The target is the putative toxin RelE3 from Crenothrix polyspora.

Target sequence: MPQIIYSDQSNRDLARLSEFMAKIEPTLRSRVVITIVNAIERLKIFPEIAKPSQDKKYQHMRELFIPFGAAGYAALYEYQEKTDTILIASIRHVREAGYKLNQ

Starting nanobody, numbered sequentially along the chain: QVQLQESGGGLVQPGGSLRLSCAASGRISSNYDFSWFRQAPGKEREFVAVAFGIGGFKFYADSVQGRFTVSRDDAKNTVYLQMNSLKPEDTAVYYCAIERLISPPSFETYWGQGTQVTVSA

This is the structural model for those sequences.
């Protein structure tokens, strides 16, 4: 099964996204993280299940949609077949303008 | 019905260490995750750490990153929180919780009774 690696940016994204939800209800912080990580773990079974990114900057990556209530999150990732590795590059809420790569 | 009991709290000097335990009894799904929260007097309950059942992933609040380590012993249905380099601001009642994802944002959550940690300057 592929190994999953979270980039420094994706770890910062998890912190940012969960902190936003914690302002509504403190328990939502853990629930956001649990939801996102569990969805990403399914990529070990189906590493190419998500469609390629529509963003020209990231056409070599895929975008996984992660439902959460009426909206959700998206994870930008790459499956590296030669190393059997899934790199999680960035994570965003679907209402955000884009990913925070290169920040 | 699941019941959670924390233990290991106490009084400690700044810079000291404590190890909290949270034992679960009753029927628990294999897909449960253990979380730690804390609440200081007059403040809202805040997230501390989560130990995932699947994949072994762990996530920490920024305020405790690098000082606290969460771990679990699934054979004993027990989660641990190793707290090092304790500071007065870590003073709180610490709660454990078991969280099971149903259909986000819906979760099944069970709370412990809490254990007091006091870091006295």
């Amino acid at each position: 099964m592929p190994q999953i690696i979270y980039s420094d940016q994706s770890n910062r994204d998890l912190a940012r996204l969960s902190e936003f939800m914690a302002k509504i209800e403190p328990t939502l912080r853990s629930r956001v993280v649990i939801t996102i990580v569990n969805a990403i773990e399914r990529l070990k079974i189906f590493p190419e299940i998500a469609k390629p990114s529509q963003d020209k900057k990231y056409q070599h990556m895929r975008e996984l949609f992660i439902p959460f209530g009426a909206a959700g999150y998206a994870a930008l990732y790459e499956y590296q077949e030669k190393t059997d590795t899934i790199l999680i590059a960035s994570i965003r809420h679907v209402r955000e303008a884009g990913y925070k790569l290169n920040q | 019905q699941v019941q959670l009991q924390e233990s290991g709290g106490g009084l400690v000097q700044p810079g000291g260490s404590l190890r909290l335990s949270c034992a679960a009894s009753g029927r628990i799904s294999s897909n449960y995750d253990f979380s730690w929260f804390r609440q200081a007097p007059g403040k809202e309950r805040e997230f501390v750490a989560v130990a995932f059942g699947i994949g072994g992933f762990k996530f920490y609040a920024d305020s405790v990153q690098g000082r606290f380590t969460v771990s679990r012993d699934d054979a004993k249905n027990t989660v641990y929180l190793q707290m090092n380099s304790l500071k007065p601001e870590d003073t709180a009642v610490y709660y454990c919780a078991i969280e099971r994802l149903i259909s986000p944002p819906s979760f099944e959550t069970y709370w412990g009774q809490g254990t007091q940690v006091t870091v006295s300057a």

All structures and outcomes here are computational predictions, and none has been measured.

## Mutant 1

Phe57 to Asp with Glu99 to Arg ranks far lower than the starting design, and the nanobody cannot be placed reliably on the target. In the starting complex, Phe57 in CDR2 lies against the target's Tyr6 and Val37, while Glu99 in CDR3 hydrogen-bonds to its Ser30 and touches its Ile34. Putting a charge on a hydrophobic surface could be costly, as could bringing an arginine near the target's Arg31.

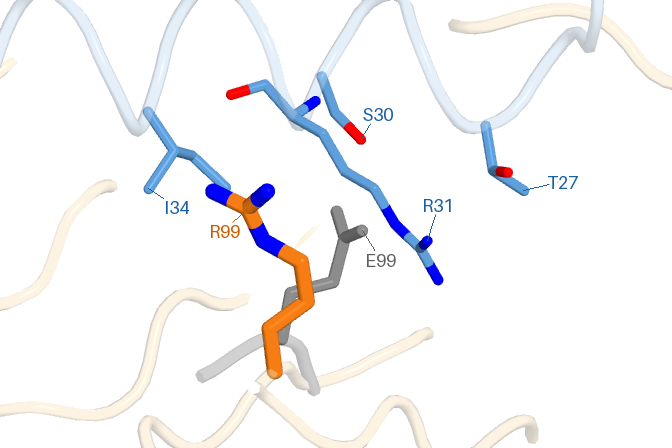
Glu99 to Arg, overlaid on the earlier pose, with the old side chain gray, the new one orange and target residues Thr27, Ser30, Arg31 and Ile34 blue. Here and below, any dashes link polar atoms that lie close in one sampled model; the text follows the consensus of the predictions, so the two can differ.

## Mutant 2

The predicted effect of Phe59 to Ile with Pro104 to Leu is strongly negative, leaving no dependable binding mode. Phe59 in CDR2 covers the target's Leu14, Ala15 and Val33. Pro104 in CDR3 rests against the target's Thr35 and Phe68 and makes a backbone hydrogen bond with its Gly69. Both replacements are hydrophobic, so shape or loop geometry may be the problem.

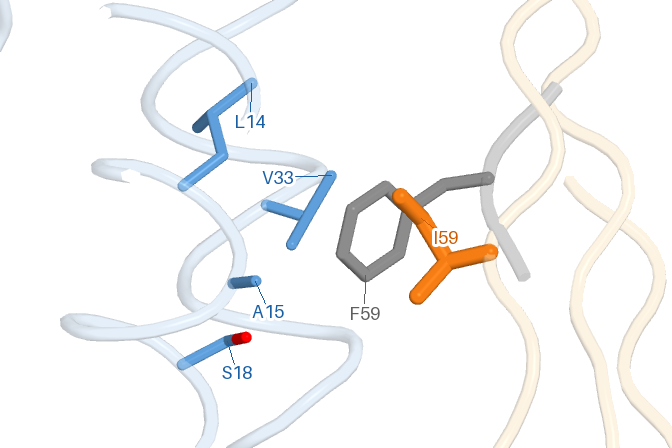
Phe59 to Ile, with target residues Leu14, Ala15, Ser18 and Val33.

## Mutant 3

Thr109 to Tyr, alone, underperforms badly in silico, and the model settles on no clear complex. The CDR3 threonine hydrogen-bonds to the target's Arg31. Tyrosine also has a hydroxyl, but carries it much farther from the backbone, probably too far to make the same bond.

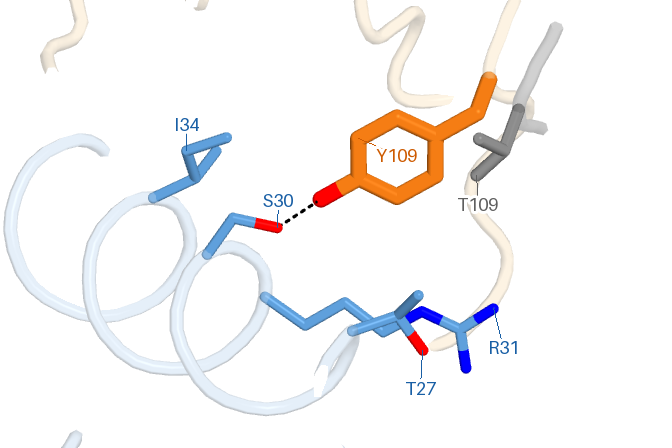
Thr109 to Tyr, with target residues Thr27, Ser30, Arg31 and Ile34.

## Mutant 4

Glu99 to Asn with Pro104 to Leu also ranks far lower, with the docking uncertain. Asparagine is shorter than glutamate and uncharged, so it may not reach the target's Ser30. Leucine again replaces the proline beside the target's Phe68, and the two effects cannot be separated.

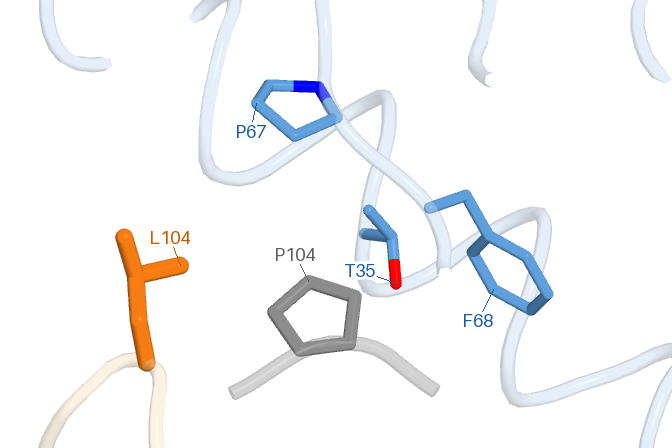
Pro104 to Leu, overlaid on the earlier pose near target residues Thr35, Pro67 and Phe68.

## Mutant 5

Together, Phe52 to Asn, Phe57 to Asn, Phe59 to Ser and Pro104 to Ala have a large negative predicted effect. No credible complex emerges. The CDR2 phenylalanines cover a largely hydrophobic patch on the target that includes Tyr6, Leu14, Val33, Ile34 and Val37, and small polar side chains would probably leave it poorly buried.

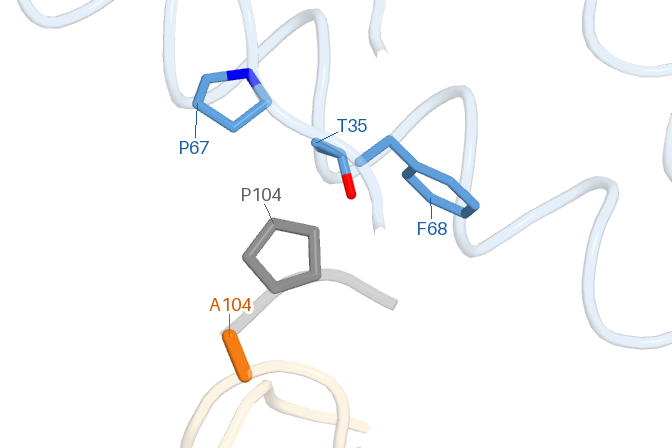
Pro104 to Ala, overlaid on the earlier pose near target residues Thr35, Pro67 and Phe68.

## Mutant 6

With Phe57 to Leu and Phe107 to Leu, the design ranks far below the start and its orientation is unresolved. Phe107 in CDR3 lies against the target's Arg31 and Ile34, and Phe57 against its Tyr6 and Val37. Leucine keeps the hydrophobicity but lacks the broad, flat face that may matter at either site.

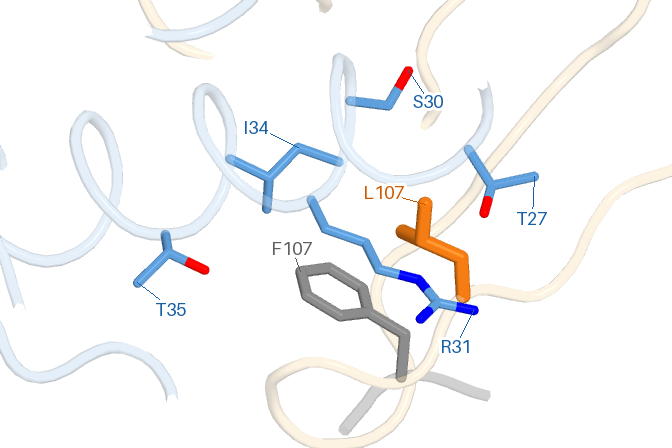
Phe107 to Leu, with target residues Ser30, Arg31, Ile34 and Thr35.

## Mutant 7

Ser35 to Gly, Gly55 to Gln, Phe59 to Ala and Leu101 to Gly greatly underperform in silico, giving no trustworthy pose. Ser35 in CDR1 and Gly55 in CDR2 only graze the target, at Ser30 and Glu41 respectively. The likelier costs are losing the Phe59 ring and the contact between Leu101 in CDR3 and the target's Asn38.

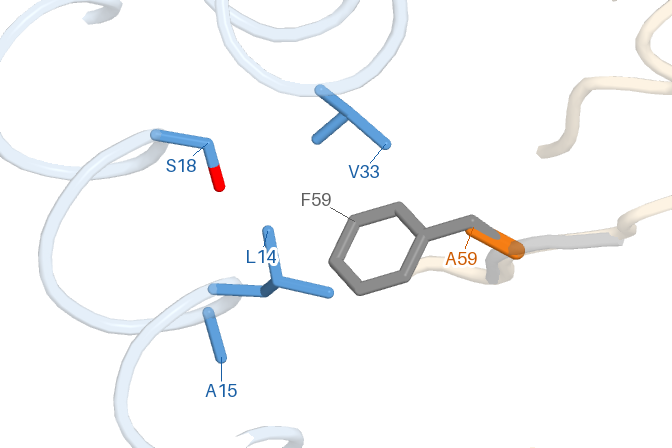
Phe59 to Ala, overlaid on the earlier pose near target residues Leu14, Ala15 and Val33.

## Mutant 8

Gly55 to Ser with Leu101 to Arg ranks higher and becomes the best design so far. Ser55 now sits against the target's Glu41, and the long Arg101 side chain reaches its Ile34 as well as Asn38. That asparagine also gains a hydrogen bond from the nanobody's Asp33 and a contact with Phe52. Fuller coverage of this target helix may explain the gain, though neither mutation is tested alone.

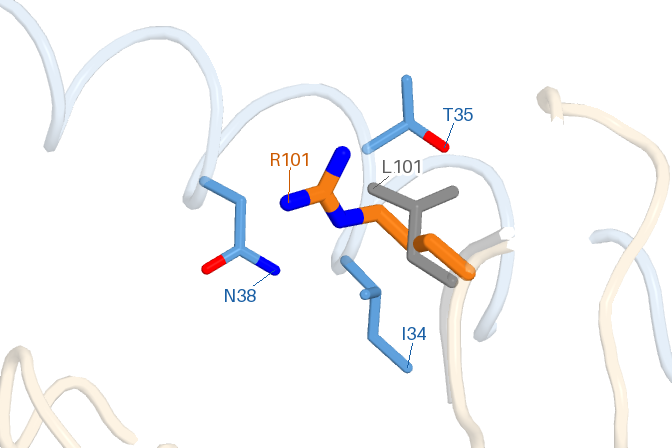
Leu101 to Arg, with target residues Ile34, Thr35 and Asn38.

## Mutant 9

Phe52 to Leu strongly outperforms mutant 8 in silico and is carried forward. The ring touched the target's Val33, Ile34, Val37 and Asn38, whereas leucine keeps only Ile34 and Val37. The nanobody's Asp33 also loses its hydrogen bond, and Arg101 largely withdraws from the helix. These losses do not explain the gain, though a smaller side chain may let its neighbours seat more comfortably.

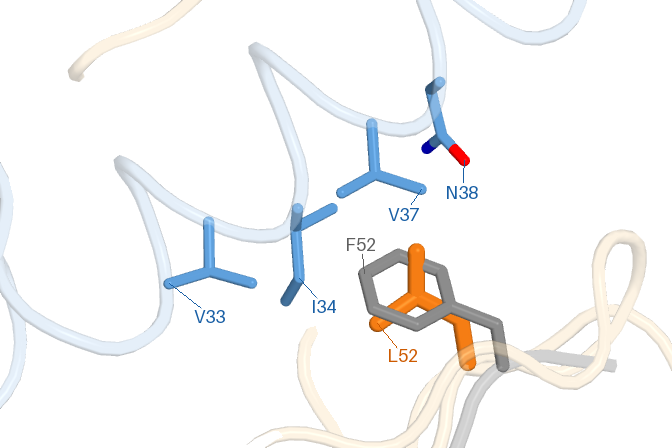
Phe52 to Leu, with target residues Val33, Ile34, Val37 and Asn38.

## Mutant 10

The combination of Asp33 to Glu, Phe57 to Met, Phe107 to Tyr and Thr109 to Ile ranks far lower than the best design so far. No convincing pose remains. Phe57 by now spans the target's Tyr6, Leu14, Val33 and Val37, which methionine may cover less well. Isoleucine cannot replace the threonine's hydrogen bond to the target's Arg31, and the other mutations add bulk near its Ile34.

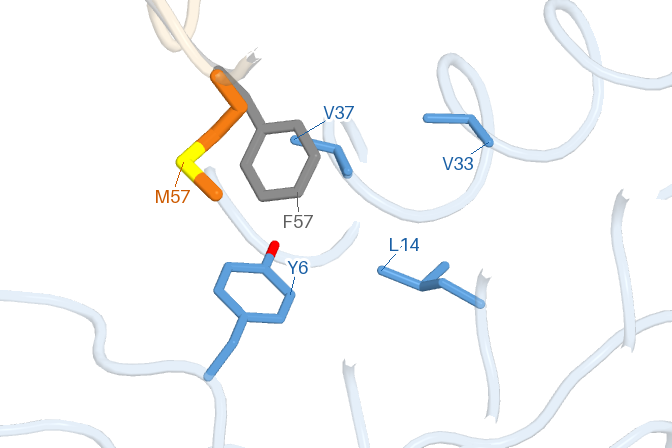
Phe57 to Met, with target residues Tyr6, Leu14, Val33 and Val37.

## Mutant 11

For Asp33 to Asn the predicted effect is neutral, and aspartate stays. Both side chains rest against the target's Ile34 and are nearly the same shape, suggesting that this CDR1 position does not need its charge here.

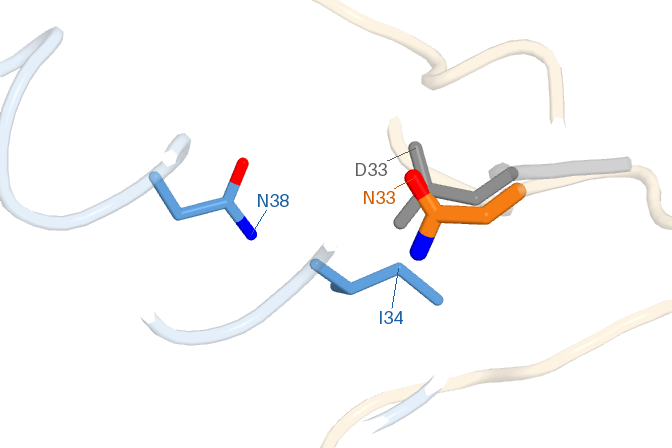
Asp33 to Asn, with target residues Ile34 and Asn38.

## Mutant 12

Asp33 to Ile, Phe57 to Val, Glu99 to Arg and Arg101 to Gln send the design far down the ranking, with no well-defined complex. In the best design so far, Glu99 forms a salt bridge with the target's Arg31 as well as bonding to Ser30, so charge reversal plausibly turns attraction into repulsion. Valine also offers much less surface than Phe57.

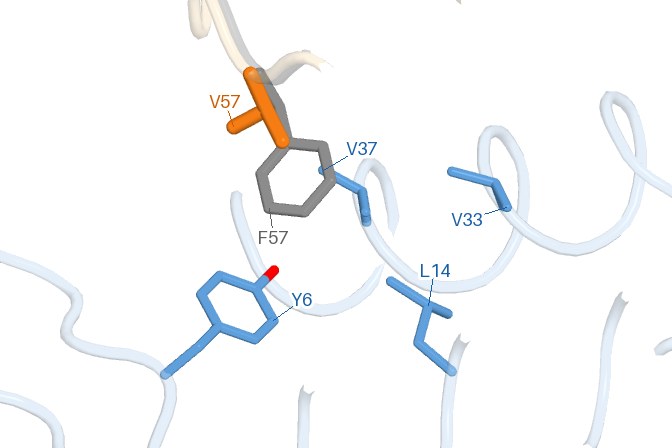
Phe57 to Val, overlaid on the earlier pose near target residues Tyr6, Leu14, Val33 and Val37.

## Mutant 13

Thr109 to Tyr, now in the mutant 9 background, has a strongly negative predicted effect. This time the complex is interpretable: tyrosine gives up the bond to the target's Arg31, lies against Thr27, and hydrogen-bonds to Ser30 and the Thr27 backbone. Meanwhile the nanobody's Pro104 loses its hold on the target's Thr35, Phe68 and Gly69. Accommodating the ring appears to displace the CDR3 tip.

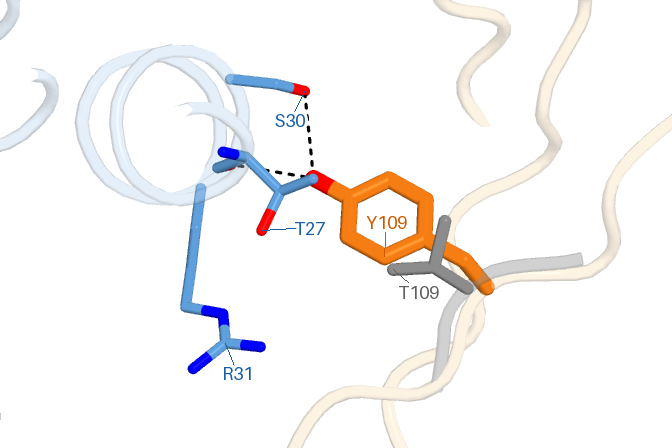
Thr109 to Tyr, with target residues Thr27, Ser30 and Arg31.

## Mutant 14

A mutant carrying Asp33 to Ser, Phe57 to Ile, Pro104 to Gly and Pro105 to Gly ranks lower. Ser33 still touches the target's Ile34, but Ile57 reaches only its Val37. The prolines had held the target's Phe68 and Gly69 loop, with Pro105 also bonding through its backbone to Arg31. Neither glycine keeps a stable contact, perhaps because the tip becomes too flexible. A new hydrogen bond from Arg101 to the target's Pro67 backbone does not compensate.

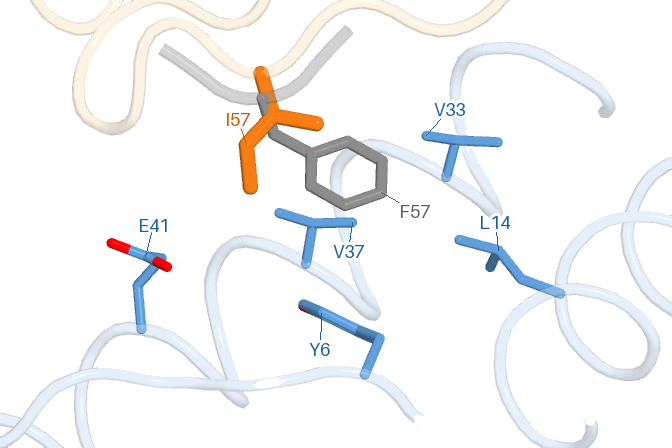
Phe57 to Ile, with target residues Tyr6, Leu14, Val33 and Val37.

## Mutant 15

Pro104 to Ala ranks about level with the best design so far, which keeps its proline. Alanine preserves the contacts with the target's Thr35 and Phe68 and the backbone bond to Gly69. The ring itself therefore seems dispensable, at least with Pro105 next door.

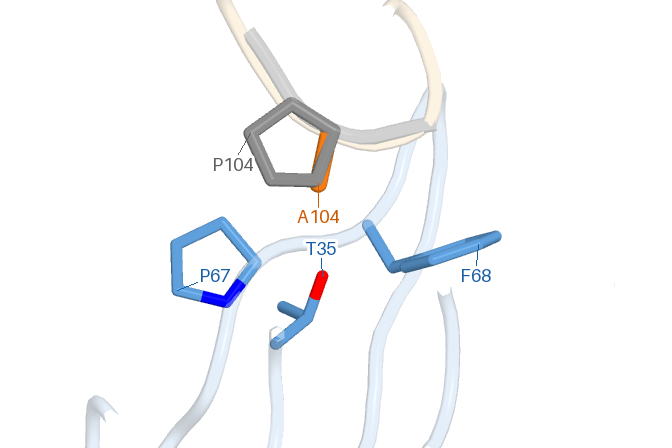
Pro104 to Ala, with target residues Thr35, Pro67 and Phe68.

## Mutant 16

Val50 to Met, Gly53 to Lys, Phe57 to Arg and Pro105 to Ser have a positive predicted effect, making this the best design so far. In CDR2, Met50 extends valine's contact with the target's Ile34 to Ser30 and Val33. Arg57 leaves the target's Leu14, Val33 and Val37, but stays against Tyr6 and hydrogen-bonds to Asn11. Lys53 makes no lasting contact, and Ser105 only brushes the target's Gly69.

Elsewhere, Asp33 regains its bond to the target's Asn38, Ile54 meets its Glu41, and Phe59 trades its Ala15 for Val37. Leu52 lets go of the target's Ile34, and Pro104 of its Thr35. Met50 and Phe59 may cover enough hydrophobic surface to free position 57 for a polar role, but the credit belongs to the whole set.

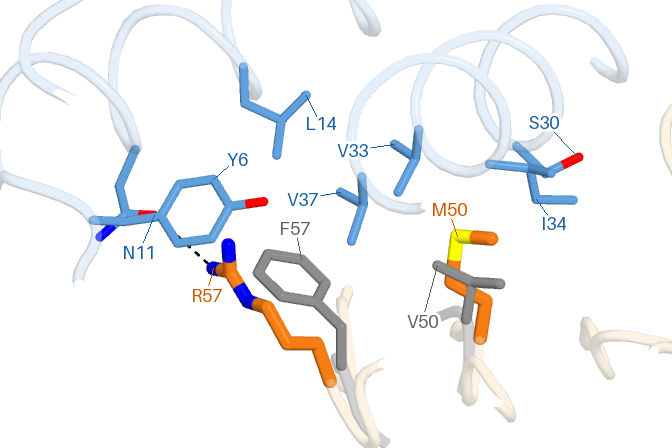
Phe57 to Arg and Val50 to Met, with target residues Tyr6, Asn11, Ser30, Val33 and Ile34.

## Mutant 17

Arg57 to Tyr, Phe59 to His, Pro104 to Tyr and Ser105 to Val rank far below mutant 16. Tyr57 keeps the bond to the target's Asn11 and recovers its hydrophobic patch, while Tyr104 and Val105 both engage its Gly69. His59 hydrogen-bonds to the target's Arg29 but leaves Leu14 and Val37, and Ile54 loses the target's Glu41. The more polar ring at 59 is a suspect, although the contacts do not account well for so large a drop.

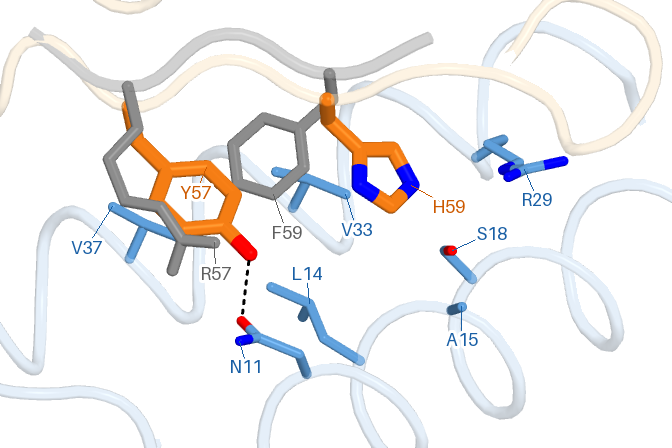
Arg57 to Tyr and Phe59 to His, with target residues Asn11, Leu14, Arg29, Val33 and Val37.

## Mutant 18

In silico, Met50 to Gln, Ser55 to Asn, Arg57 to Gln and Phe59 to Leu underperform by a wide margin, and the binding mode becomes uncertain. Gln50 would put an amide against the target's Val33 and Ile34, while Leu59 would cover less of the adjoining patch. Gln57 may also be too short to reach the target's Asn11.

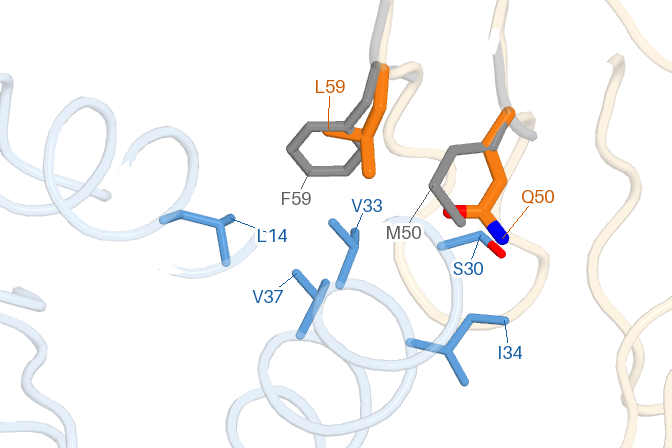
Met50 to Gln and Phe59 to Leu, overlaid on the earlier pose near target residues Leu14, Val33, Ile34 and Val37.

## Mutant 19

The predicted effect of the nanobody mutations Ser30 to Gly, Lys53 to Arg, Arg57 to Leu and Arg101 to Gln is large and negative. Positions 30 and 53 stay clear of the target. Leu57 touches the target's Tyr6 and Val37 but cannot bond to Asn11. Gln101 abandons the target's Thr35 and Pro67 backbone to bond with Asn38, which Asp33 releases. Phe59 also slips off the target's Val37, and Pro104 off its Pro67. Losing the arginines' reach is a plausible cause.

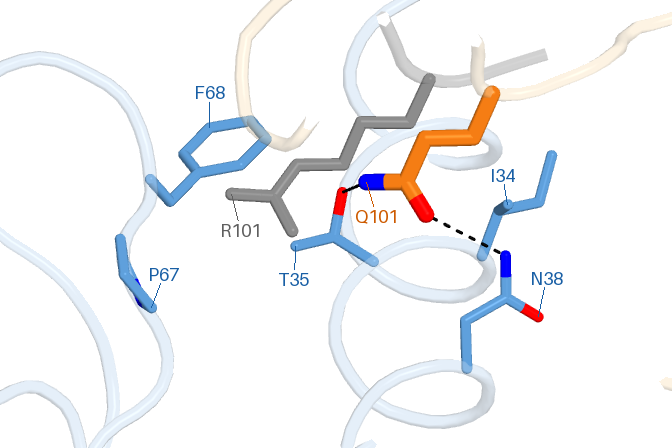
Arg101 to Gln, with target residues Thr35, Asn38, Pro67 and Phe68.

## What the predictions favor

The best design overall is mutant 16, which ranks far higher than the start and has a confidently predicted interface. It carries Val50 to Met, Phe52 to Leu, Gly53 to Lys, Gly55 to Ser, Phe57 to Arg, Leu101 to Arg and Pro105 to Ser.

Final sequence: QVQLQESGGGLVQPGGSLRLSCAASGRISSNYDFSWFRQAPGKEREFVAMALKISGRKFYADSVQGRFTVSRDDAKNTVYLQMNSLKPEDTAVYYCAIERRISPSSFETYWGQGTQVTVSA

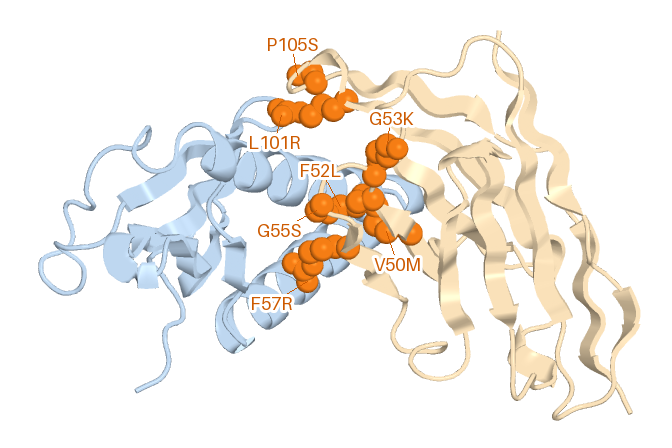
The final complex, with the target pale blue, the nanobody pale orange and the side chains that differ from the start as orange spheres.

The predictions favor hydrophobic cover over the target's Leu14, Val33, Ile34 and Val37, supplied by the nanobody's Met50, Leu52, Phe59 and Phe107. Leucine over phenylalanine at 52 is the only gain traced to a single mutation. Every mutant replacing Phe59 or Phe107 ranks far lower, though always with other changes present. Framework residues Phe37, Phe47 and Trp111, never varied, cover the target's Thr27, Arg29 and Ser30.

Around this core, the models prefer polar side chains of the right length. Glu99 and the compact Thr109 engage the target's Arg31, Arg57 reaches its Asn11, and Arg101 reaches its Pro67 backbone. Asp33 and Ser55 sit by the target's Asn38 and Glu41. Position 104 bonds through its backbone to the target's Gly69, and either proline or alanine can serve there.

The predictions argue against tyrosine at 109 and, less directly, against a positive charge at 99, paired glycines at the CDR3 tip, and small or polar replacements across the hydrophobic core.